# Sequence changes in a minibinder against Mini-ribonuclease 3

The target was Mini-ribonuclease 3 from Eubacteriales.

Target sequence: MEKGVEEGLIRIIKETFSLAETDLKTYSPLTLAFIGDVVYDLIIRTLVVEQGNAPVNKLHKRVSSLVKASAQMELYHSIEDMLTEEELSIYKRGRNAKSFTTAKNASITEYRSATGLEALIGYLYLDNRLERVLELIKAGLERRSTGAEEKKKESNTQQQEIQQNDSEERG

Starting binder sequence: MKKLTEKEKRELKLRIGFLYWQAVHFYRKFIVYNAEADMDKNSQYYKEAMAIYAELVRNYKKAKKELEDHLNA

In silico complex, binder last:
Amino acid sequence: MEKGVEEGLIRIIKETFSLAETDLKTYSPLTLAFIGDVVYDLIIRTLVVEQGNAPVNKLHKRVSSLVKASAQMELYHSIEDMLTEEELSIYKRGRNAKSFTTAKNASITEYRSATGLEALIGYLYLDNRLERVLELIKAGLERRSTGAEEKKKESNTQQQEIQQNDSEERG
Amino acid sequence: MKKLTEKEKRELKLRIGFLYWQAVHFYRKFIVYNAEADMDKNSQYYKEAMAIYAELVRNYKKAKKELEDHLNA
């Protein structure tokens, strides 16, 4: 019943520490990704922890599967059509931030996309739009689950391959 | 060996910091999180990620050495 009385986290932080207003348009995309990395991680950890108590190593594994670069790129692709022009621009600035590698392979593509997503998330968070961040992440996770369910259904005719072999190995 | 202007020195220091952060960020996103997800270290994917990480570290070290050489000149 007490919903709606809370201010956004960034406003509470700024007020608590008496921080001045900033012009986010002047922030480098890597500064935005720096904070967005943590914001995304916090949200994912919250989702995993709130599904129930579990051994810490299991929690870490579940979180890692969602915050690694390839998972972040997949999430971006699932929400790309939802982004406004402004949001897409910020993502692209983070994705196109200068790279100091000459590699041109899947790993660098994933890293750049993850950095773009983090820049977008960092921007929205600092702009007191955490609800938009949650909307995007929720949509992305749901669309990935729908895709996984369809893939799971297609592979049920070959289901022997999925469950039995590797779960018995001890490493 | 070429001497750096004060502007070039300042830009090099900023680049060193950026290279450091990028190497650490890449390492976390690819090596740490995939190791926790039981990634096969012999896979081509892991080898490619480690090669990229090695390049980022080399770039950081090269920029650091450039600054050190200037300061010792």

All structures were predicted, and every binding outcome was inferred from them without measurement.

Trial 1. K29M, in helix 1 of the binder, left predicted affinity about unchanged. Lys29 had formed salt bridges with target Asp37 and Glu118 and hydrogen bonds with Gln72 and the Val67 backbone. Methionine kept the backbone hydrogen bond to target Ala69 and lay against Ala69, Gln72, Tyr111 and Ala114, packing that may have offset the lost polar contacts. The starting design remained the parent sequence.

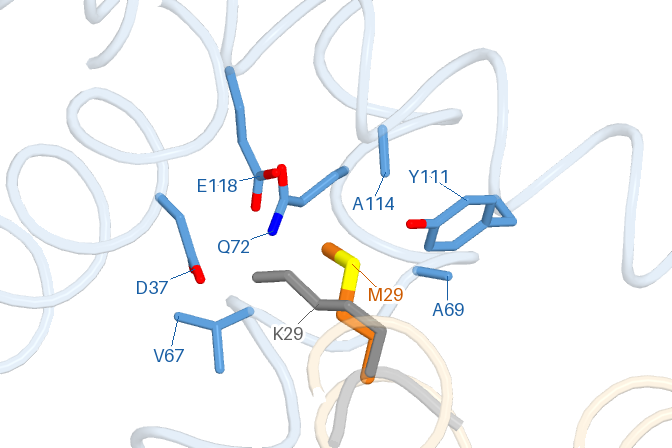
K29M is shown with the old side chain in gray, the new one in orange, and target residues including Asp37, Tyr111 and Glu118 in blue. Only one of the repeated predictions is pictured each time, with dashes for its possible hydrogen bonds; the text counts only contacts that most of the models share.

Trial 2. The calculation was indifferent to R15H, also in helix 1. Both arginine and histidine rested against target Phe100, suggesting that this contact did not require a long, positively charged side chain.

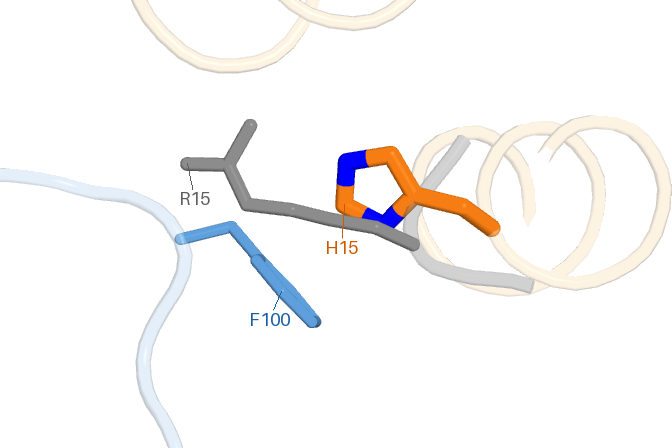
R15H is shown beside target Phe100.

Trial 3. With E36A, late in helix 1, the binder was predicted to bind about as tightly as the parent sequence. Glu36 had hydrogen-bonded to target Ser64, whereas alanine contacted target His60. The hydrogen bond may have been worth little, as is common where water competes for the same groups.

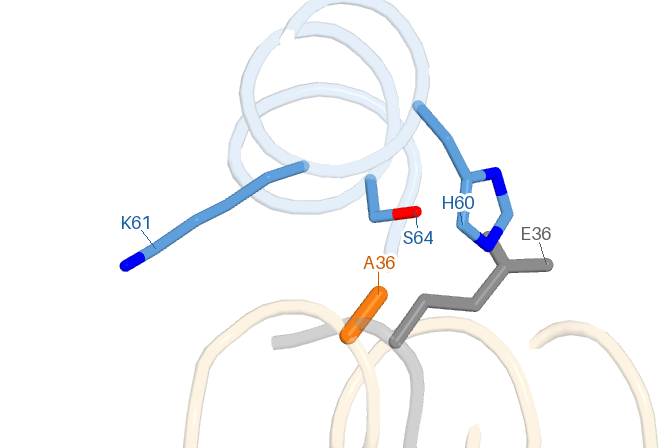
E36A is shown with target His60, Lys61 and Ser64.

Trial 4. K29R was disfavored by the calculation. The variant could not be placed reliably on the target, so its contacts were unknown. Arginine preserves the positive charge, but its broad guanidinium group may have fitted poorly where the lysine had reached target Asp37, Gln72 and Glu118.

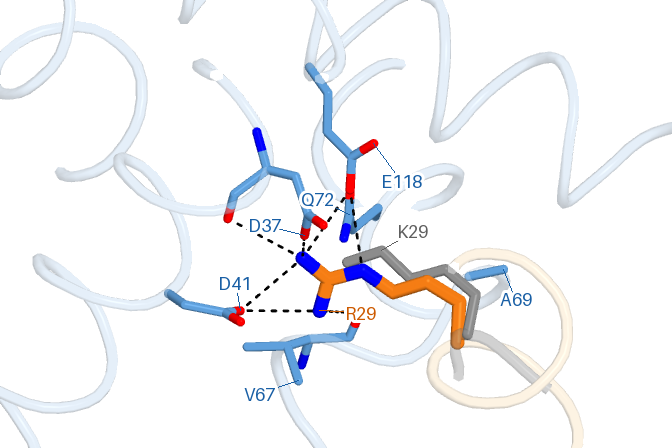
K29R is shown among target residues including Asp37, Gln72 and Glu118.

Trial 5. Y45H, in helix 2, made no appreciable difference to predicted affinity. Tyr45 had both packed against and hydrogen-bonded to target Glu110, while the smaller histidine only grazed target Ser107. The Glu110 contact therefore appeared dispensable in this background.

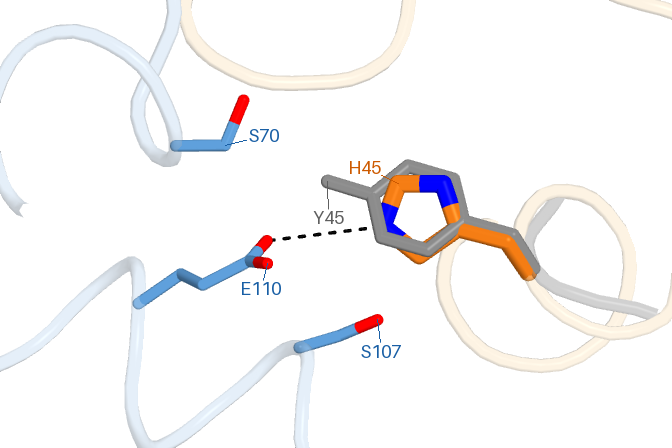
Y45H is shown with target Ser70, Ser107 and Glu110.

Trial 6. Predicted affinity held roughly steady with A49M in helix 2. Ala49 had been in marginal contact with target Ser107, and so was methionine. The longer, flexible side chain seemed to be accommodated without finding more target surface to cover.

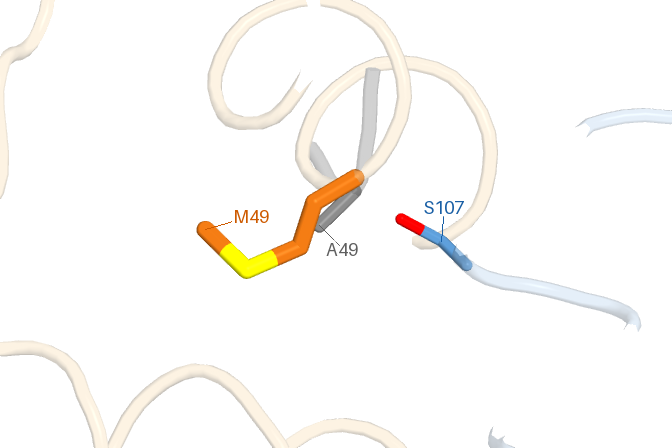
A49M is shown near target Ser107.

Trial 7. The R15V variant was predicted to bind more weakly. Arg15 had leaned on target Phe100, but no dependable model of the complex emerged for valine. Its branching close to the backbone suits helices poorly and might explain why it fared worse than histidine.

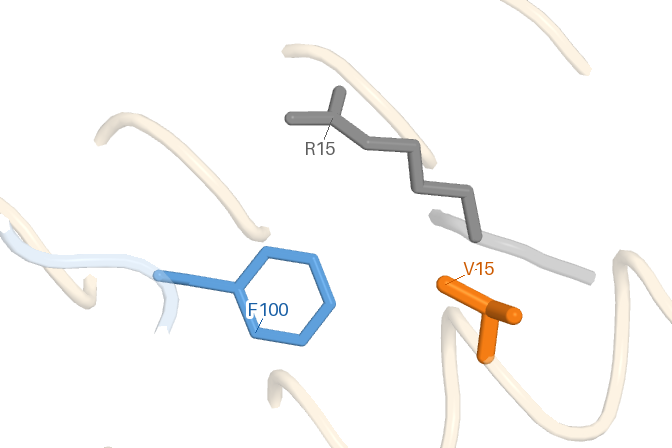
R15V is shown next to target Phe100.

Trial 8. R15N was neither favored nor disfavored by the calculation. Asparagine gave up the contact with target Phe100 and merely brushed Lys98. Binder Phe18 also lost its packing with target Phe100, and binder Ile52 with target Thr101 and Ala103. Since these losses were tolerated, separation from Phe100 alone was unlikely to explain the valine result.

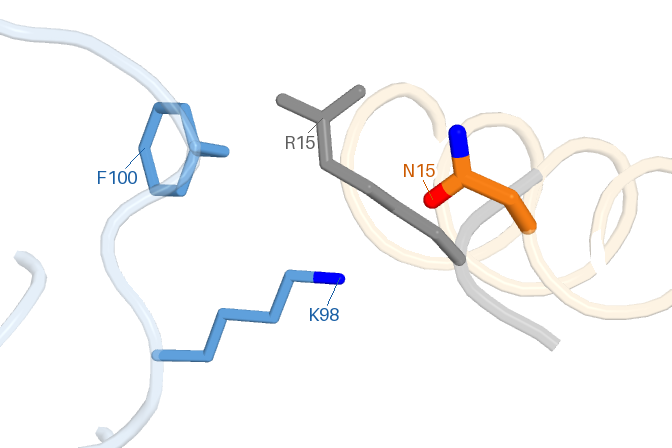
R15N is shown with target Lys98 and Phe100.

Trial 9. Predicted affinity fell with K29F, and the binding mode was uncertain. Phenylalanine cannot reproduce the lysine's salt bridges to target Asp37 and Glu118, but neither could the tolerated methionine. Taken with the arginine result, this suggested that the site needed a slender, flexible chain more than a charge.

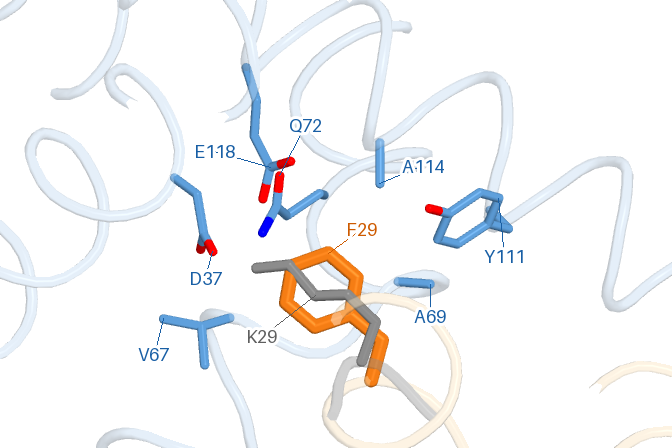
K29F is shown among target residues including Asp37, Ala69, Tyr111 and Glu118.

Trial 10. Y33T, in helix 1, gave a predicted affinity similar to that of the parent sequence. Threonine stayed against target Ser64 and Lys68 but lacked the tyrosine's hydrogen bond to Asp41 and its packing with Val67. Elsewhere, binder Phe18 gained contact with target Lys98, and binder Leu56 parted from target Phe100. The aromatic ring did not appear essential.

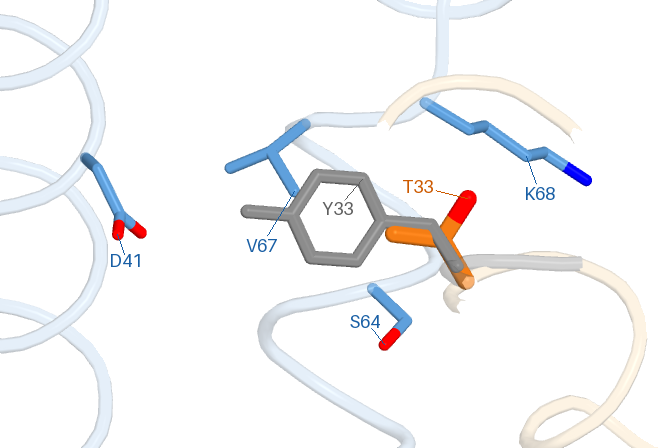
Y33T is shown with target Asp41, Ser64, Val67 and Lys68.

Trial 11. Predicted affinity rose with F18E in helix 1. Glutamate lay against target Leu30 and Phe100 just as phenylalanine had, so the contacts did not explain the gain. Its methylene groups may have preserved the packing while its carboxylate complemented the positive charge of nearby target Lys98. This variant replaced the starting design as the parent sequence.

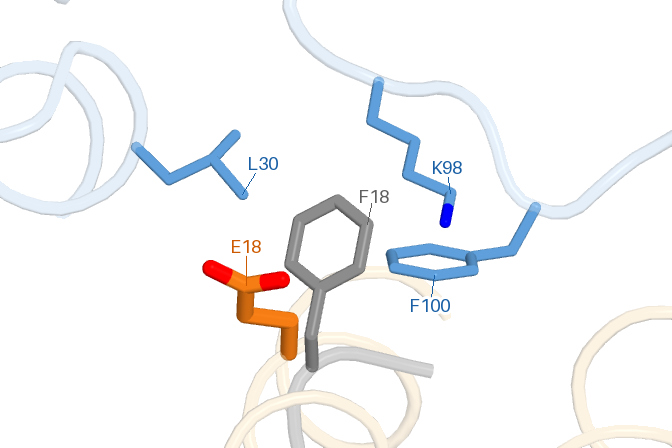
F18E is shown with target Leu30, Lys98 and Phe100.

Trial 12. Adding W21F in helix 1 had little effect on predicted affinity. Trp21 had covered target Ala33 and Phe34, whereas phenylalanine met Leu30 and Phe34. Binder Glu36 gained a hydrogen bond to target Ser64, while binder His25 and Tyr33 lost packing with target Asp37 and His60, respectively. Either aromatic side chain seemed adequate for this hydrophobic patch, and Trp21 was retained.

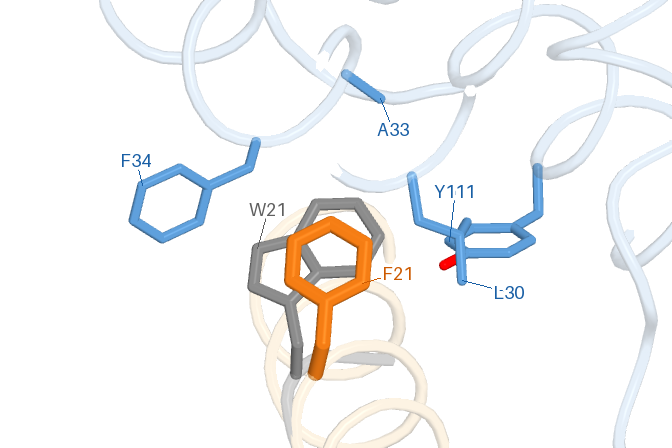
W21F is shown with target Leu30, Ala33, Phe34 and Tyr111.

Trial 13. With H25Q, in helix 1, predicted affinity was lower. His25 had hydrogen-bonded to target Tyr111 and Glu118 and rested against Asp37 and Tyr111. The glutamine variant yielded no trustworthy placement for comparison. A flexible amide can also form hydrogen bonds, but it may not have matched the geometry and flat packing surface of the imidazole ring.

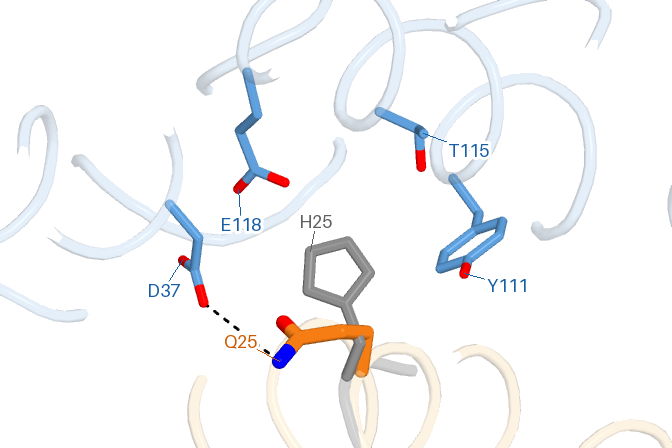
H25Q is shown with target Asp37, Tyr111, Thr115 and Glu118.

Trial 14. F26V, at the next position, was about neutral in the calculation and was not carried forward. Valine, like phenylalanine, contacted target Tyr111. Binder Glu48 gained a hydrogen bond to target Ser107, binder Ile52 packed against that serine, and binder Lys29 against target Ala69, while binder His25 lost its packing with target Asp37. These adjustments may have balanced the smaller side chain.

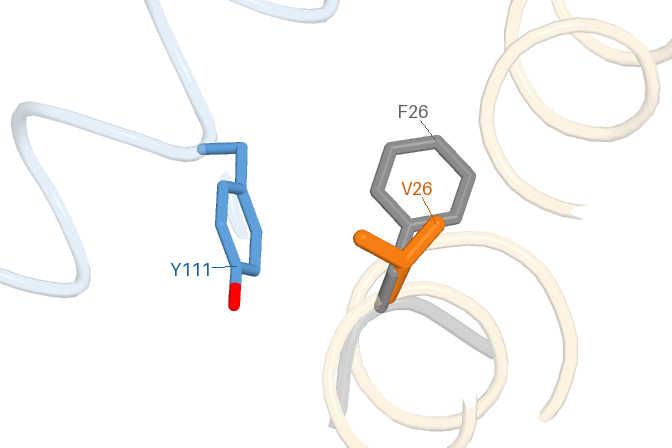
F26V is shown beside target Tyr111.

Trial 15. With F30V, in helix 1, the binder was predicted to bind far more tightly. Phe30 had contacted target Ala69, Ser107, Glu110 and Tyr111, of which valine kept only Tyr111. Binder Glu36 gained a hydrogen bond to target Ser64, and binder Ala37 and Tyr45 came against target Ser65 and Ala106, respectively. Packing was lost between binder His25 and target Asp37, and between binder Tyr33 and target His60. The bulky ring may have kept both helices from settling onto the target. The change joined F18E in the parent sequence.

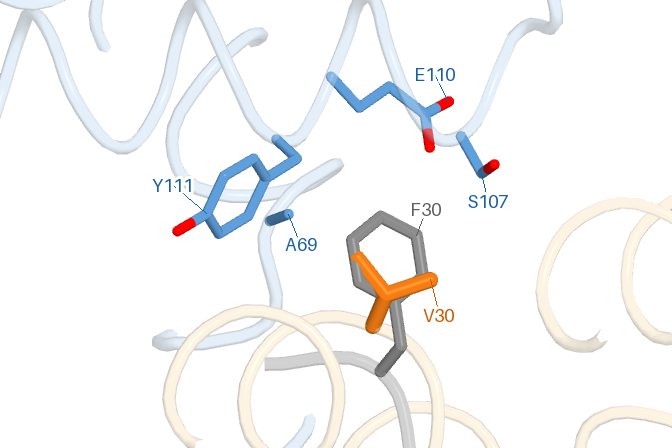
F30V is shown with target Ala69, Ser107, Glu110 and Tyr111.

Trial 16. A49Q lowered predicted affinity and was not kept. Glutamine, like alanine, made only glancing contact with target Ser107, but binder Tyr45, a turn away in helix 2, lost its packing with target Ala106 and Ser107. The effect may thus have been indirect. Methionine had been tolerated before F18E+F30V, so the polar amide or the altered background could have mattered more than size alone.

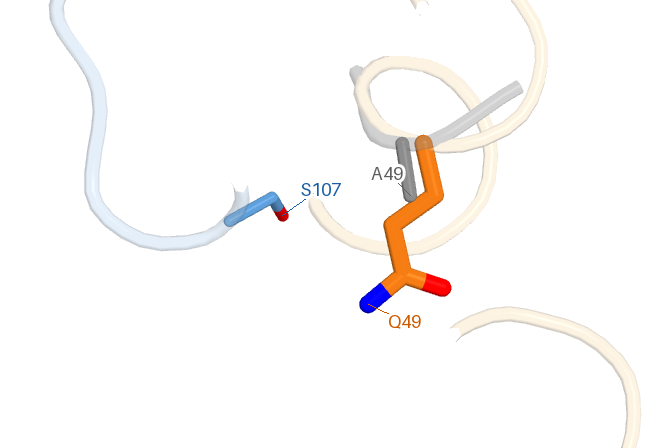
A49Q is shown near target Ser107.

The best design carried F18E+F30V and was predicted to bind far more tightly than the starting design, with a confidently modelled interface.

Final binder sequence: MKKLTEKEKRELKLRIGELYWQAVHFYRKVIVYNAEADMDKNSQYYKEAMAIYAELVRNYKKAKKELEDHLNA

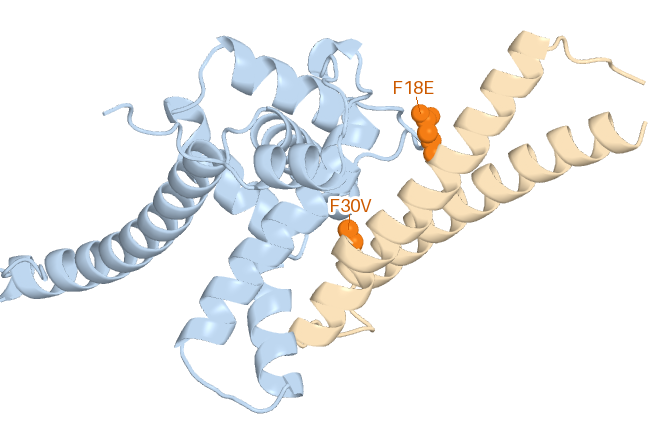
The final complex is shown with the target in pale blue, the binder in pale orange and the F18E+F30V side chains as orange spheres.

Against this target, the predictions favored a polar center on binder helix 1. His25 hydrogen-bonded to target Tyr111 and Glu118, and Lys29 paired with target Asp37 and Glu118, although the similarly slender methionine also served. Beside this center, compact valine was much preferred to phenylalanine at binder position 30. Glutamate was favored at position 18 and formed a salt bridge with target Lys98 in the final model. Either aromatic residue tried at position 21 suited target Phe34, and either hydrophobic residue at position 26 suited target Tyr111.

Binder Arg28 and Asp38 added salt bridges to target Asp37 and Lys61, respectively, and binder Ile52, Glu55, Leu56 and Asn59 lined the target loop around Phe100, but none was varied. Binder positions 33, 36 and 45 tolerated smaller side chains. The predictions argued against arginine or phenylalanine at position 29, glutamine at 25 or 49, valine at 15, and keeping phenylalanine at 18 or 30.